Researcher: The target is Phosphomevalonate dehydratase small subunit-like domain-containing protein.

Target sequence: MKQYKCHKISEGCAEAEAIVSGDHIMFYLMEPETGRVIESAHDLEGKSIAKKILIFPGGKGSSVVQADGLFQLNMHGNMPAAMIIQFPETVLVSSAIIMEIPMVDKVDPAFYQDVKDGDLVKVDATNGVVEIL

Starting minibinder: GLTAAGAEELIAEVAPYLERMEPVFRGRLERFLERDSGYPREDVLGMADIMVPVRYAYLRREILRAAAESAANQ

In silico complex, binder last:
């Protein structure tokens, strides 16, 4: 079990399977009913982020596009269980806070070297800790 | 099933509901800003304003879809 410090953006705690992306996500280009990424050529294309620990660079698109996309996932119960973001910005940060989705950034760089897609990861945003279980 | 008249009544309730939720969203953002000075206050709080029309458009669309589905099943 390895622990890593991080910075709290949106409070909460979640434990789930990690899904790792190297590509920015446009949350509007998703199937809200499943949480599946439908953006062509995205490294998660065809995969669902629903109820997983989403590890990704950040969001992209306009304020409305990002907010609407994440909100639609939330209404279908298919938002990620928590988000570990490398390059946070106002729109996605505010959206996660409004929707009460746990979010952290500034995770110890060793985490990115150690974590693998599919690992069981616990995000304790409230206490600023991420664990690989 | 949901009738067209029932859909209009539900849609009329969406705006008052979202008006009640806006202070809740703003409060969450204000608490975040109290602990994090790295984000521009005006832009963060502006997201509460954006979320209201975003949610209204979605909820209205879903209510109309449900009414259309009910009519198709008659």
């Amino acid at each position: 079990m390895k622990q890593y410090k991080c910075h709290k953006i949106s409070e909460g705690c979640a434990e789930a399977e990690a899904i790792v992306s190297g590509d920015h996500i446009m949350f509007y280009l998703m199937e809200p009913e499943t949480g599946r990424v439908i953006e062509s050529a995205h490294d998660l294309e065809g995969k669902s982020i629903a109820k997983k620990i989403l590890i990704f660079p950040g969001g992209k698109g306009s304020s409305v596009v990002q907010a609407d996309g994440l909100f639609q996932l939330n209404m279908h119960g298919n938002m990620p269980a928590a988000m570990i973001i490398q390059f946070p910005e106002t729109v996605l940060v505010s959206s996660a806070i409004i929707m009460e989705i746990p979010m952290v950034d500034k995770v110890d760089p060793a985490f990115y070297q150690d974590v693998k897609d599919g690992d069981l990861v616990k995000v304790d945003a409230t206490n600023g800790v991420v664990e690989i279980l | 099933g949901l009738t067209a008249a029932g859909a209009e009544e539900l849609i009329a309730e969406v705006a008052p509901y979202l008006e009640r939720m806006e202070p809740v969203f703003r409060g969450r953002l204000e608490r975040f800003l109290e602990r994090d000075s790295g984000y521009p206050r005006e832009d963060v709080l502006g997201m509460a304003d954006i979320m209201v029309p975003v949610r209204y458009a979605y909820l209205r669309r879903e209510i109309l879809r449900a009414a259309a589905e009910s009519a198709a099943n008659q």

Modeller: All structures and binding effects here come from computation rather than measurement.

Researcher: Choose one label for the binder change L29R: beneficial, detrimental or neutral.

Modeller: Detrimental, with a large predicted loss. Leu29, on the binder's first helix, rests against the target's Ser94, Ile97 and Ile98. With arginine there is no reliable bound arrangement, probably because a long, charged side chain suits this largely nonpolar patch poorly.

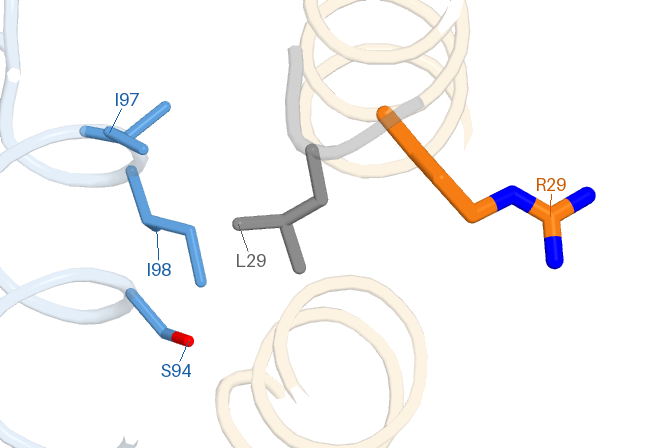
L29R beside target Ser94, Ile97 and Ile98, with the old side chain gray, the new one orange and target residues blue. Only one of the repeated predictions is pictured each time, with dashes for its possible hydrogen bonds; only those that persist from model to model count as bonds in the text.

Researcher: True or false: with F32L, the binder no longer binds as well as the starting design.

Modeller: True, it is predicted to bind far less well. Phe32, on the binder's first helix, touches target Ile9, Val93 and Ile97. Leucine loses Ile9, and binder Asp36 loses its hydrogen bond to target His7. The ring seems to provide the reach needed to bridge the target's helix and strand.

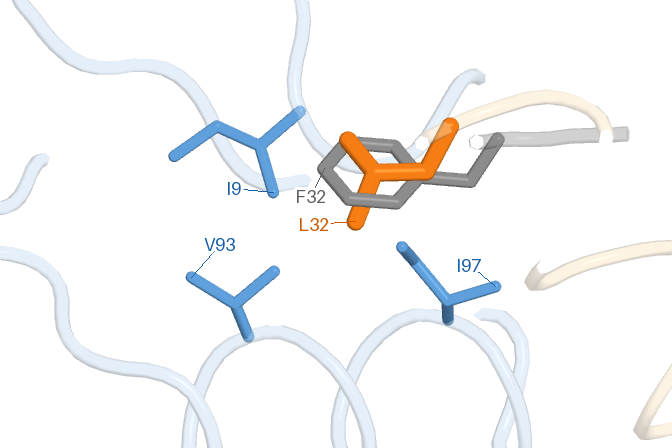
F32L with target Ile9, Val93 and Ile97.

Researcher: Does the mutant combining F25D, Y39F, D43L and A48L improve binding?

Modeller: No, it is a large predicted regression. Originally, binder Phe25 meets target Ile98, and binder Tyr39 lies against target Glu89, Thr90 and Val93. The binder's Asp43 and Ala48 only graze the target. The mutant cannot be placed confidently. A charge beside Ile98 may hurt, but no change is isolated.

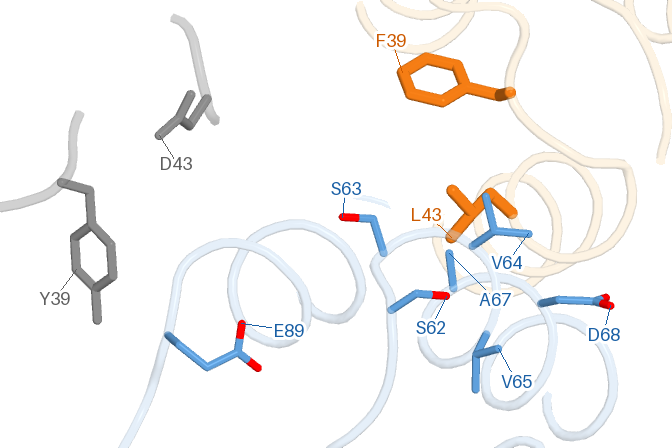
Y39F and D43L overlaid on the earlier pose, with target residues including Ser63, Val64 and Glu89.

Researcher: What verdict would you give R35N?

Modeller: Neutral; predicted binding is about flat, so arginine stays. Arg35, on the binder's first helix, hydrogen-bonds to the backbone of target Lys8 and Ile9, but also sits near that lysine's positive charge. Asparagine makes no lasting contact, while binder Met47 and Ile50 gain target Ser63 and Val64, respectively. Less repulsion and new packing may offset the lost bonds.

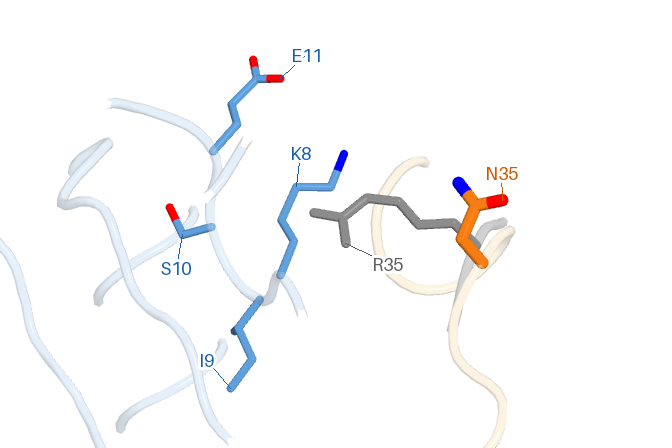
R35N with target Lys8, Ile9, Ser10 and Glu11.

Researcher: If the best design so far acquires L29D, which way would binding move?

Modeller: Sharply downward, the prediction says. Leucine's fit against target Ser94, Ile97 and Ile98 gives way to an uncertain placement. Like arginine, aspartate would probably be costly to strip of water against these isoleucines.

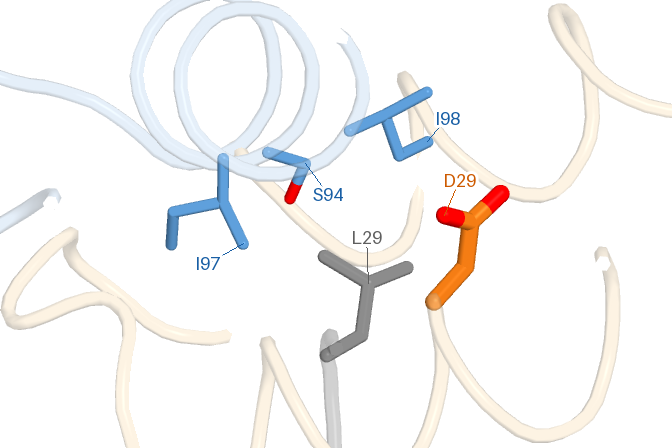
L29D overlaid on the earlier pose, with target Ser94, Ile97 and Ile98.

Researcher: Is the L29F mutant worse at binding than the best design so far?

Modeller: Yes, it is predicted to be far worse, with no dependable pose. Phenylalanine is nonpolar too, so the site at target Ser94, Ile97 and Ile98 appears to need leucine's size and shape as well as its greasiness.

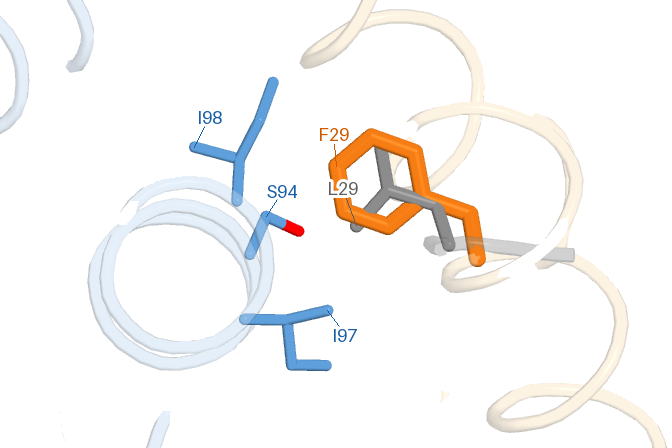
L29F with target Ser94, Ile97 and Ile98.

Researcher: Is L59F beneficial, detrimental or neutral?

Modeller: Beneficial in the prediction, and it is carried forward. Leu59, on the binder's second helix, only brushes target Met75, whereas phenylalanine settles against both Phe71 and Met75, natural partners for an aromatic ring. Binder Asp43, Met47 and Ile50 also gain packing against target Thr90, Ser63 and Val64, respectively, so the benefit may be spread along the helix.

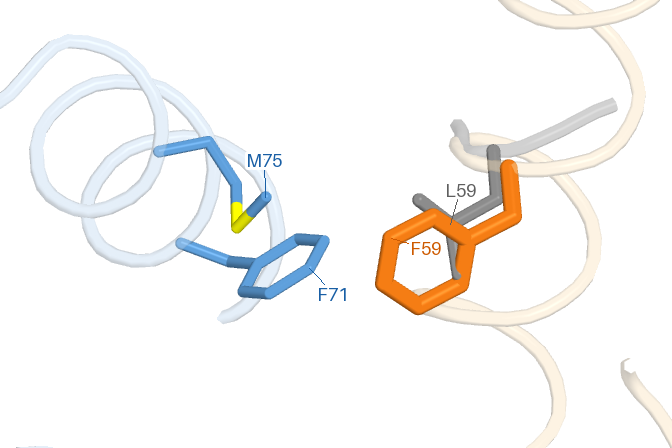
L59F with target Phe71 and Met75.

Researcher: True or false: adding P53V leaves binding weaker than in the best design so far.

Modeller: False; it is predicted to bind better, and valine is kept. Neither residue holds a contact with the target, but binder Ile50 now reaches target Ser63, and binder Val54 reaches target Ala67. Proline interrupts helical hydrogen bonding, so replacing it may let the second helix seat itself better.

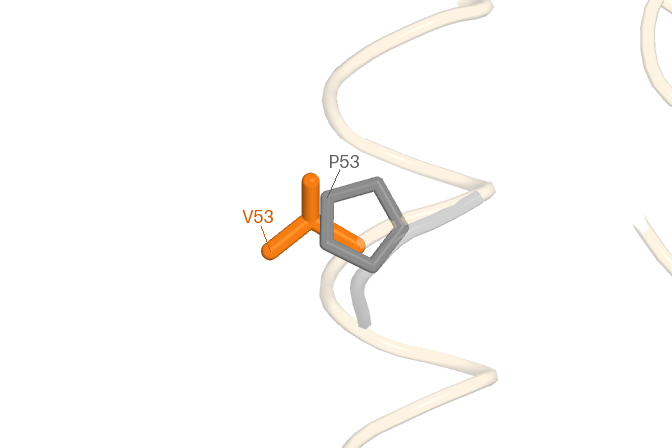
P53V, with no target residue close enough to draw.

Researcher: Do F25W, G38D, D43E and R60K together represent an improvement?

Modeller: No; computed binding is about the same, and none is kept. Binder Trp25 touches target Ile98 as phenylalanine does, and binder Glu43 preserves the contact with target Thr90. Binder positions 38 and 60 stay unengaged. Elsewhere, binder Ile50 loses target Ser63, and binder Met51 loses target Ser95, with no evident net cost.

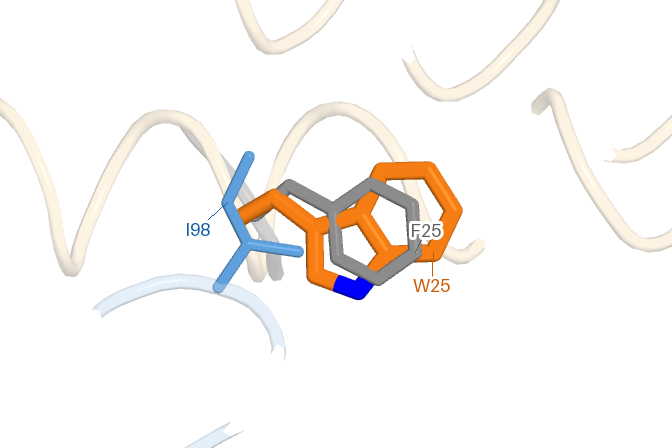
F25W with target Ile98.

Researcher: What is your verdict on P23V?

Modeller: Neutral; modelled binding is flat, and proline stays. Neither side chain at this position in the binder's first helix engages the target. Unlike P53V, this proline replacement brings no new contacts elsewhere.

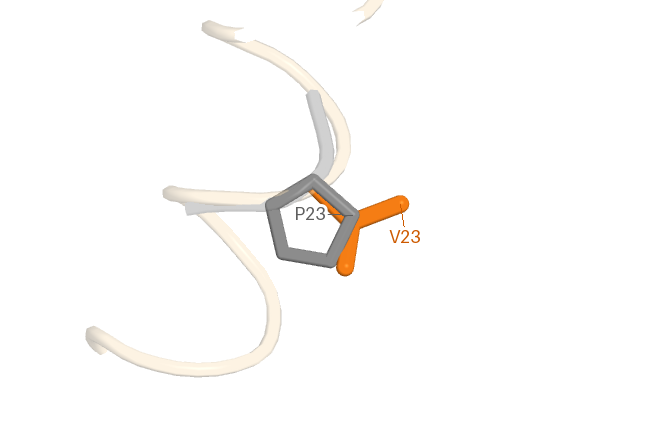
P23V, with no target residue near enough to show.

Researcher: Suppose the best design so far acquires R35W, D43Y, R55W and R61Y. Where would binding go?

Modeller: Far downward, by prediction. Beforehand, binder Arg35 bonds to the target's strand and binder Arg55 leans on target Phe71. Binder Asp43 meets target Thr90, and binder Arg61 skims target Gln72. With bulky aromatics at all these sites, no convincing complex emerges. Crowding is plausible, but this mutant alone cannot locate it.

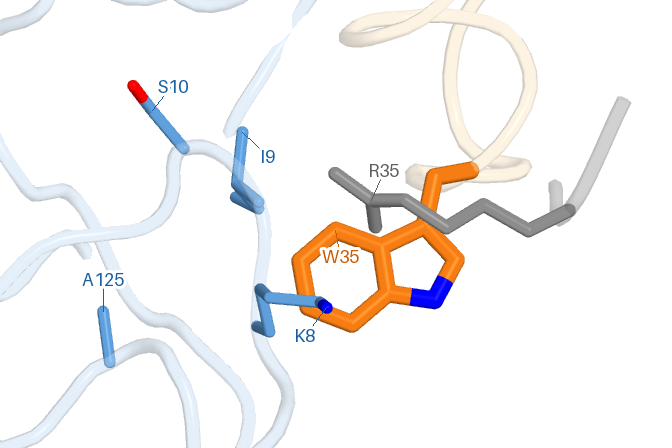
R35W overlaid on the earlier pose, with target Lys8, Ile9, Ser10 and Ala125.

Researcher: Is R35W alone worse than the best design so far?

Modeller: Yes, predicted binding is far worse. Tryptophan trades the backbone hydrogen bonds to target Lys8 and Ile9 for packing against Ile9 and Val93, and binder Tyr39 replaces Asp43 against target Thr90. Since asparagine gives up those bonds at little cost, the likelier problem is a bulky ring disturbing the fit.

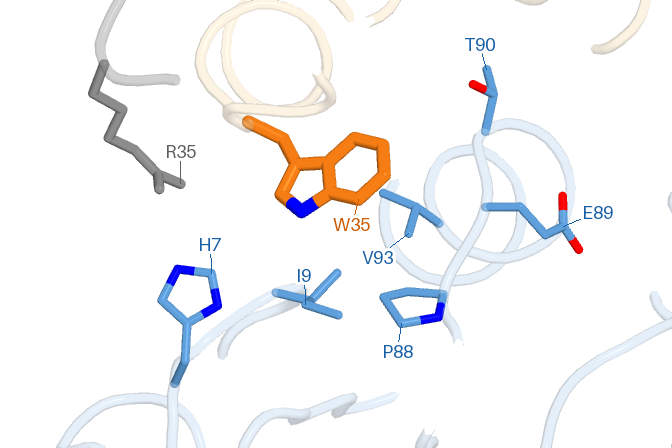
R35W with the old binder overlaid on the new pose, near target residues including Ile9, Thr90 and Val93.

Researcher: Which label fits F25V: beneficial, detrimental or neutral?

Modeller: Detrimental; predicted binding falls. Valine on the binder's first helix still touches target Ile98, but binder Asp43 and Met47 lose target Thr90 and Ser63, respectively. A larger, aromatic side chain may cover Ile98 better and steady the binder's position.

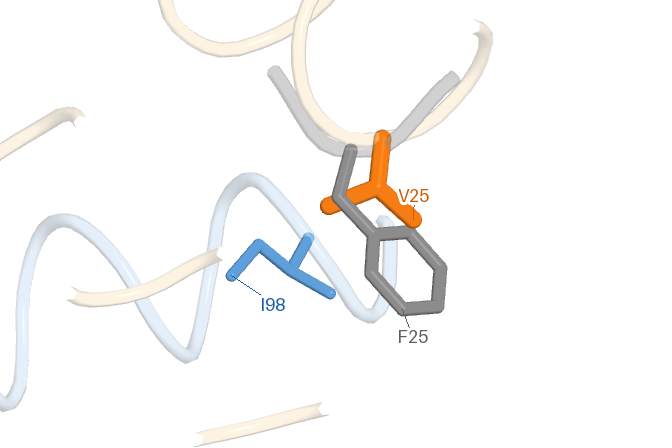
F25V with target Ile98.

Researcher: True or false: with F25V, L29Q, V54P and F59Y, the binder no longer binds as well.

Modeller: True, it is expected to bind far less well, and its placement is uncertain. The original residues cover target Ser94, Ile97 and Ile98 from the first helix, and Ala67, Asp68, Phe71 and Met75 from the second. F25V is unfavourable alone. A polar glutamine and a helix-breaking proline could add to that, though their shares are unknown.

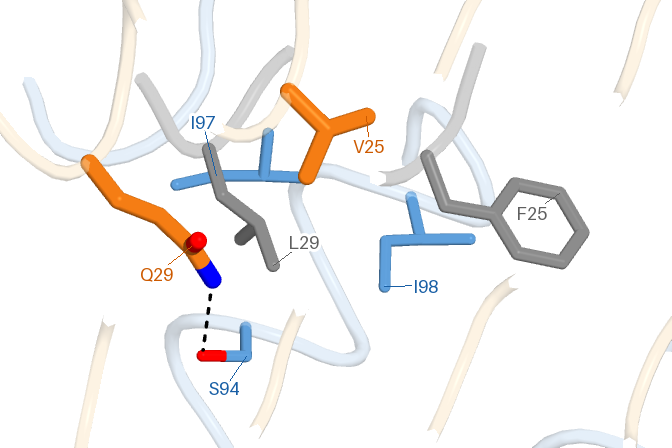
L29Q and F25V with target Ser94, Ile97 and Ile98.

Researcher: Does F59G represent an improvement?

Modeller: No, a large regression is predicted. Glycine has no side chain to lay against target Phe71 and Met75, and its flexibility may also loosen the binder's second helix. Target Thr90 again exchanges binder Asp43 for Tyr39.

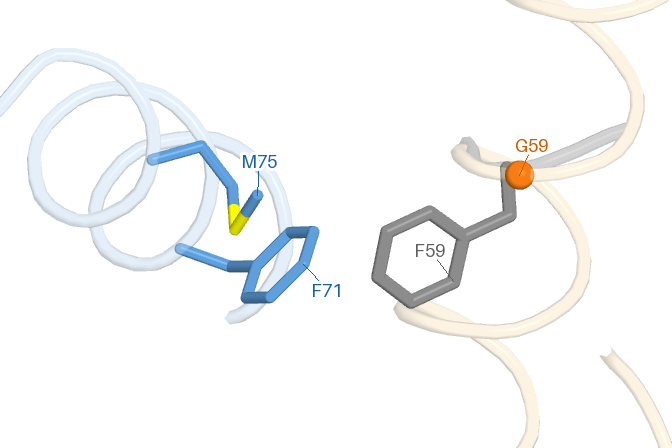
F59G with target Phe71 and Met75.

Researcher: What verdict goes to E19A, F25W, D36E and R55A together?

Modeller: Favourable; predicted binding goes up, and all four are carried forward. Binder position 19 stays clear of the target, while binder Trp25 retains target Ile98 and Glu36, in the binder's loop, retains the hydrogen bond to target His7. Binder Ala55 still touches target Phe71, now joined by binder Met51, although binder Asp43 loses its packing against target Thr90. Trimming arginine may make room around Phe71, but no single change can take the credit.

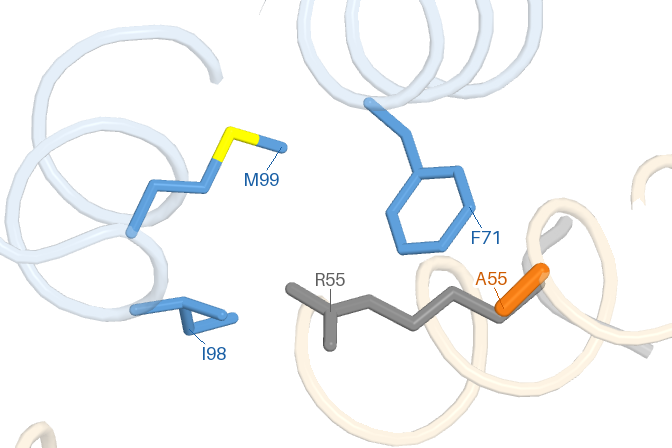
R55A with target Phe71, Ile98 and Met99.

Researcher: If this design now acquires F59L, which way would binding move?

Modeller: Probably nowhere; the prediction stays flat, and phenylalanine is retained. Leucine keeps target Phe71 but loses Met75, while binder Tyr39 gains target Thr90. Leucine does not pack against Phe71 in the starting design, so the intervening changes may have made the ring less important.

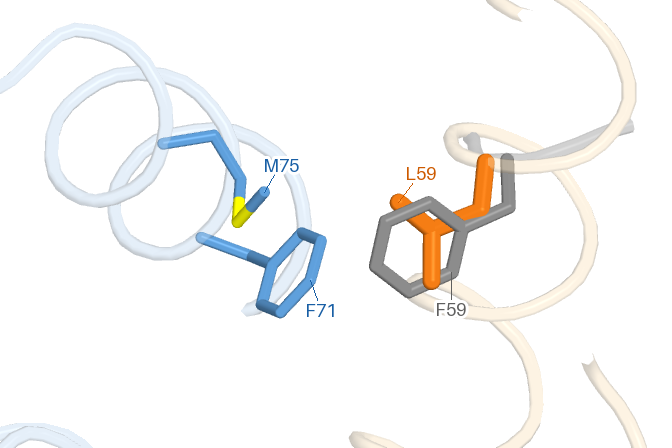
F59L with target Phe71 and Met75.

Researcher: Is the mutant with R28W, R35Q, V54Y and A55F worse than the best design so far?

Modeller: Yes, much worse as modelled. Arg28, on the binder's first helix, forms a salt bridge with target Glu100 and a hydrogen bond to the backbone of target Ile98. Tryptophan packs there but makes neither, and binder Gln35 lets go of the target's strand. Binder Tyr54 and Phe55 add target Phe71 and Met75, respectively, yet packing at target Ser63 and Val64 disappears. Lost polar bonds and excess bulk may both contribute.

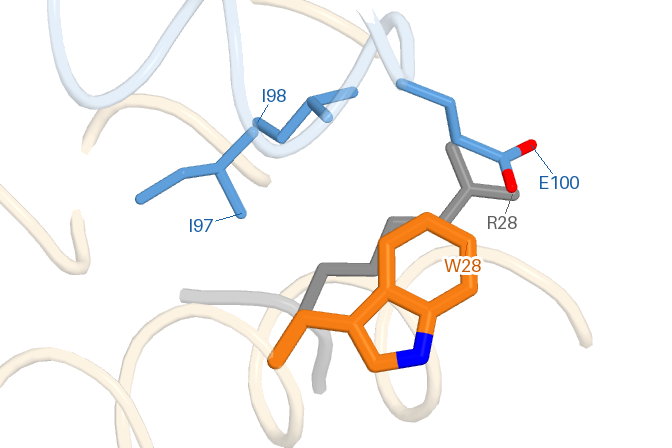
R28W with target Ile97, Ile98 and Glu100.

Researcher: Choose a label for R35E, E36H, D43R and A48L together: beneficial, detrimental or neutral.

Modeller: Detrimental, by a wide predicted margin. Beforehand, binder Arg35 and Glu36 hydrogen-bond to the target's strand from His7 to Ile9, while binder Asp43 and Ala48 scarcely reach target Thr90 and Ile98. The mutant has no trustworthy pose, so contacts cannot tell us which change is responsible.

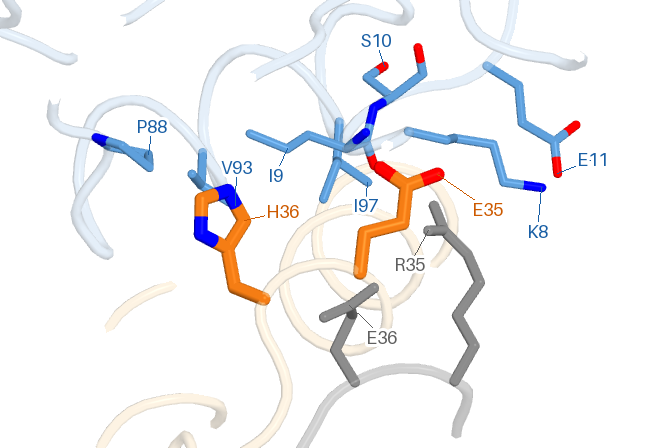
R35E and E36H overlaid on the earlier pose, with target residues including Lys8, Ile9 and Val93.

Researcher: Which design comes out best overall?

Modeller: The one carrying E19A, F25W, D36E, P53V, R55A and L59F. It is predicted to bind far better than the start, with a confidently modelled interface.

Final sequence: GLTAAGAEELIAEVAPYLARMEPVWRGRLERFLERESGYPREDVLGMADIMVVVAYAYFRREILRAAAESAANQ

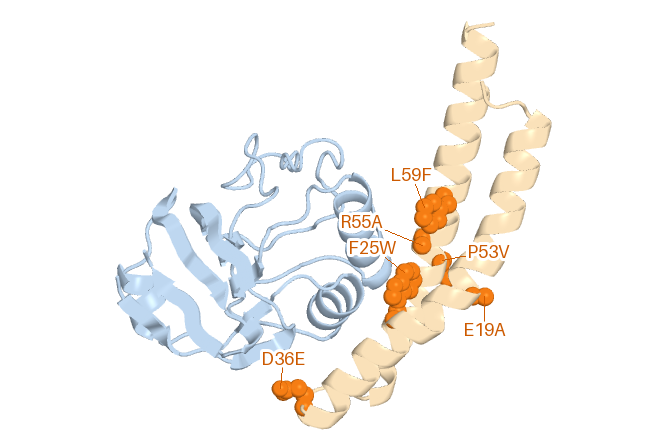
The final complex, with the target pale blue, the binder pale orange and side chains that differ from the start as orange spheres.

Researcher: What does this target want from a binder?

Modeller: The predictions favour closely fitted nonpolar surfaces on both binder helices. On the first, that means an aromatic at 25, leucine at 29 and phenylalanine at 32, covering target Ile9, Val93, Ile97 and Ile98. On the second, binder Met47, Ile50, Met51 and Val54 lie across the target's helices, while Tyr58 and Phe59 cover target Phe71 and Met75. Valine is preferred to proline at binder position 53, alanine suffices at 55, and in that setting leucine also serves at 59.

Around this core, the favoured design keeps polar links from binder Arg28 to target Glu100, and from binder Arg35 and Glu36 to the target's strand, though asparagine is tolerated at 35 in the starting design. In the binder, the predictions argue against charge or a phenyl ring at 29, smaller side chains at 25 or 32, tryptophan at 35, glycine at 59, and adding several bulky aromatics at once.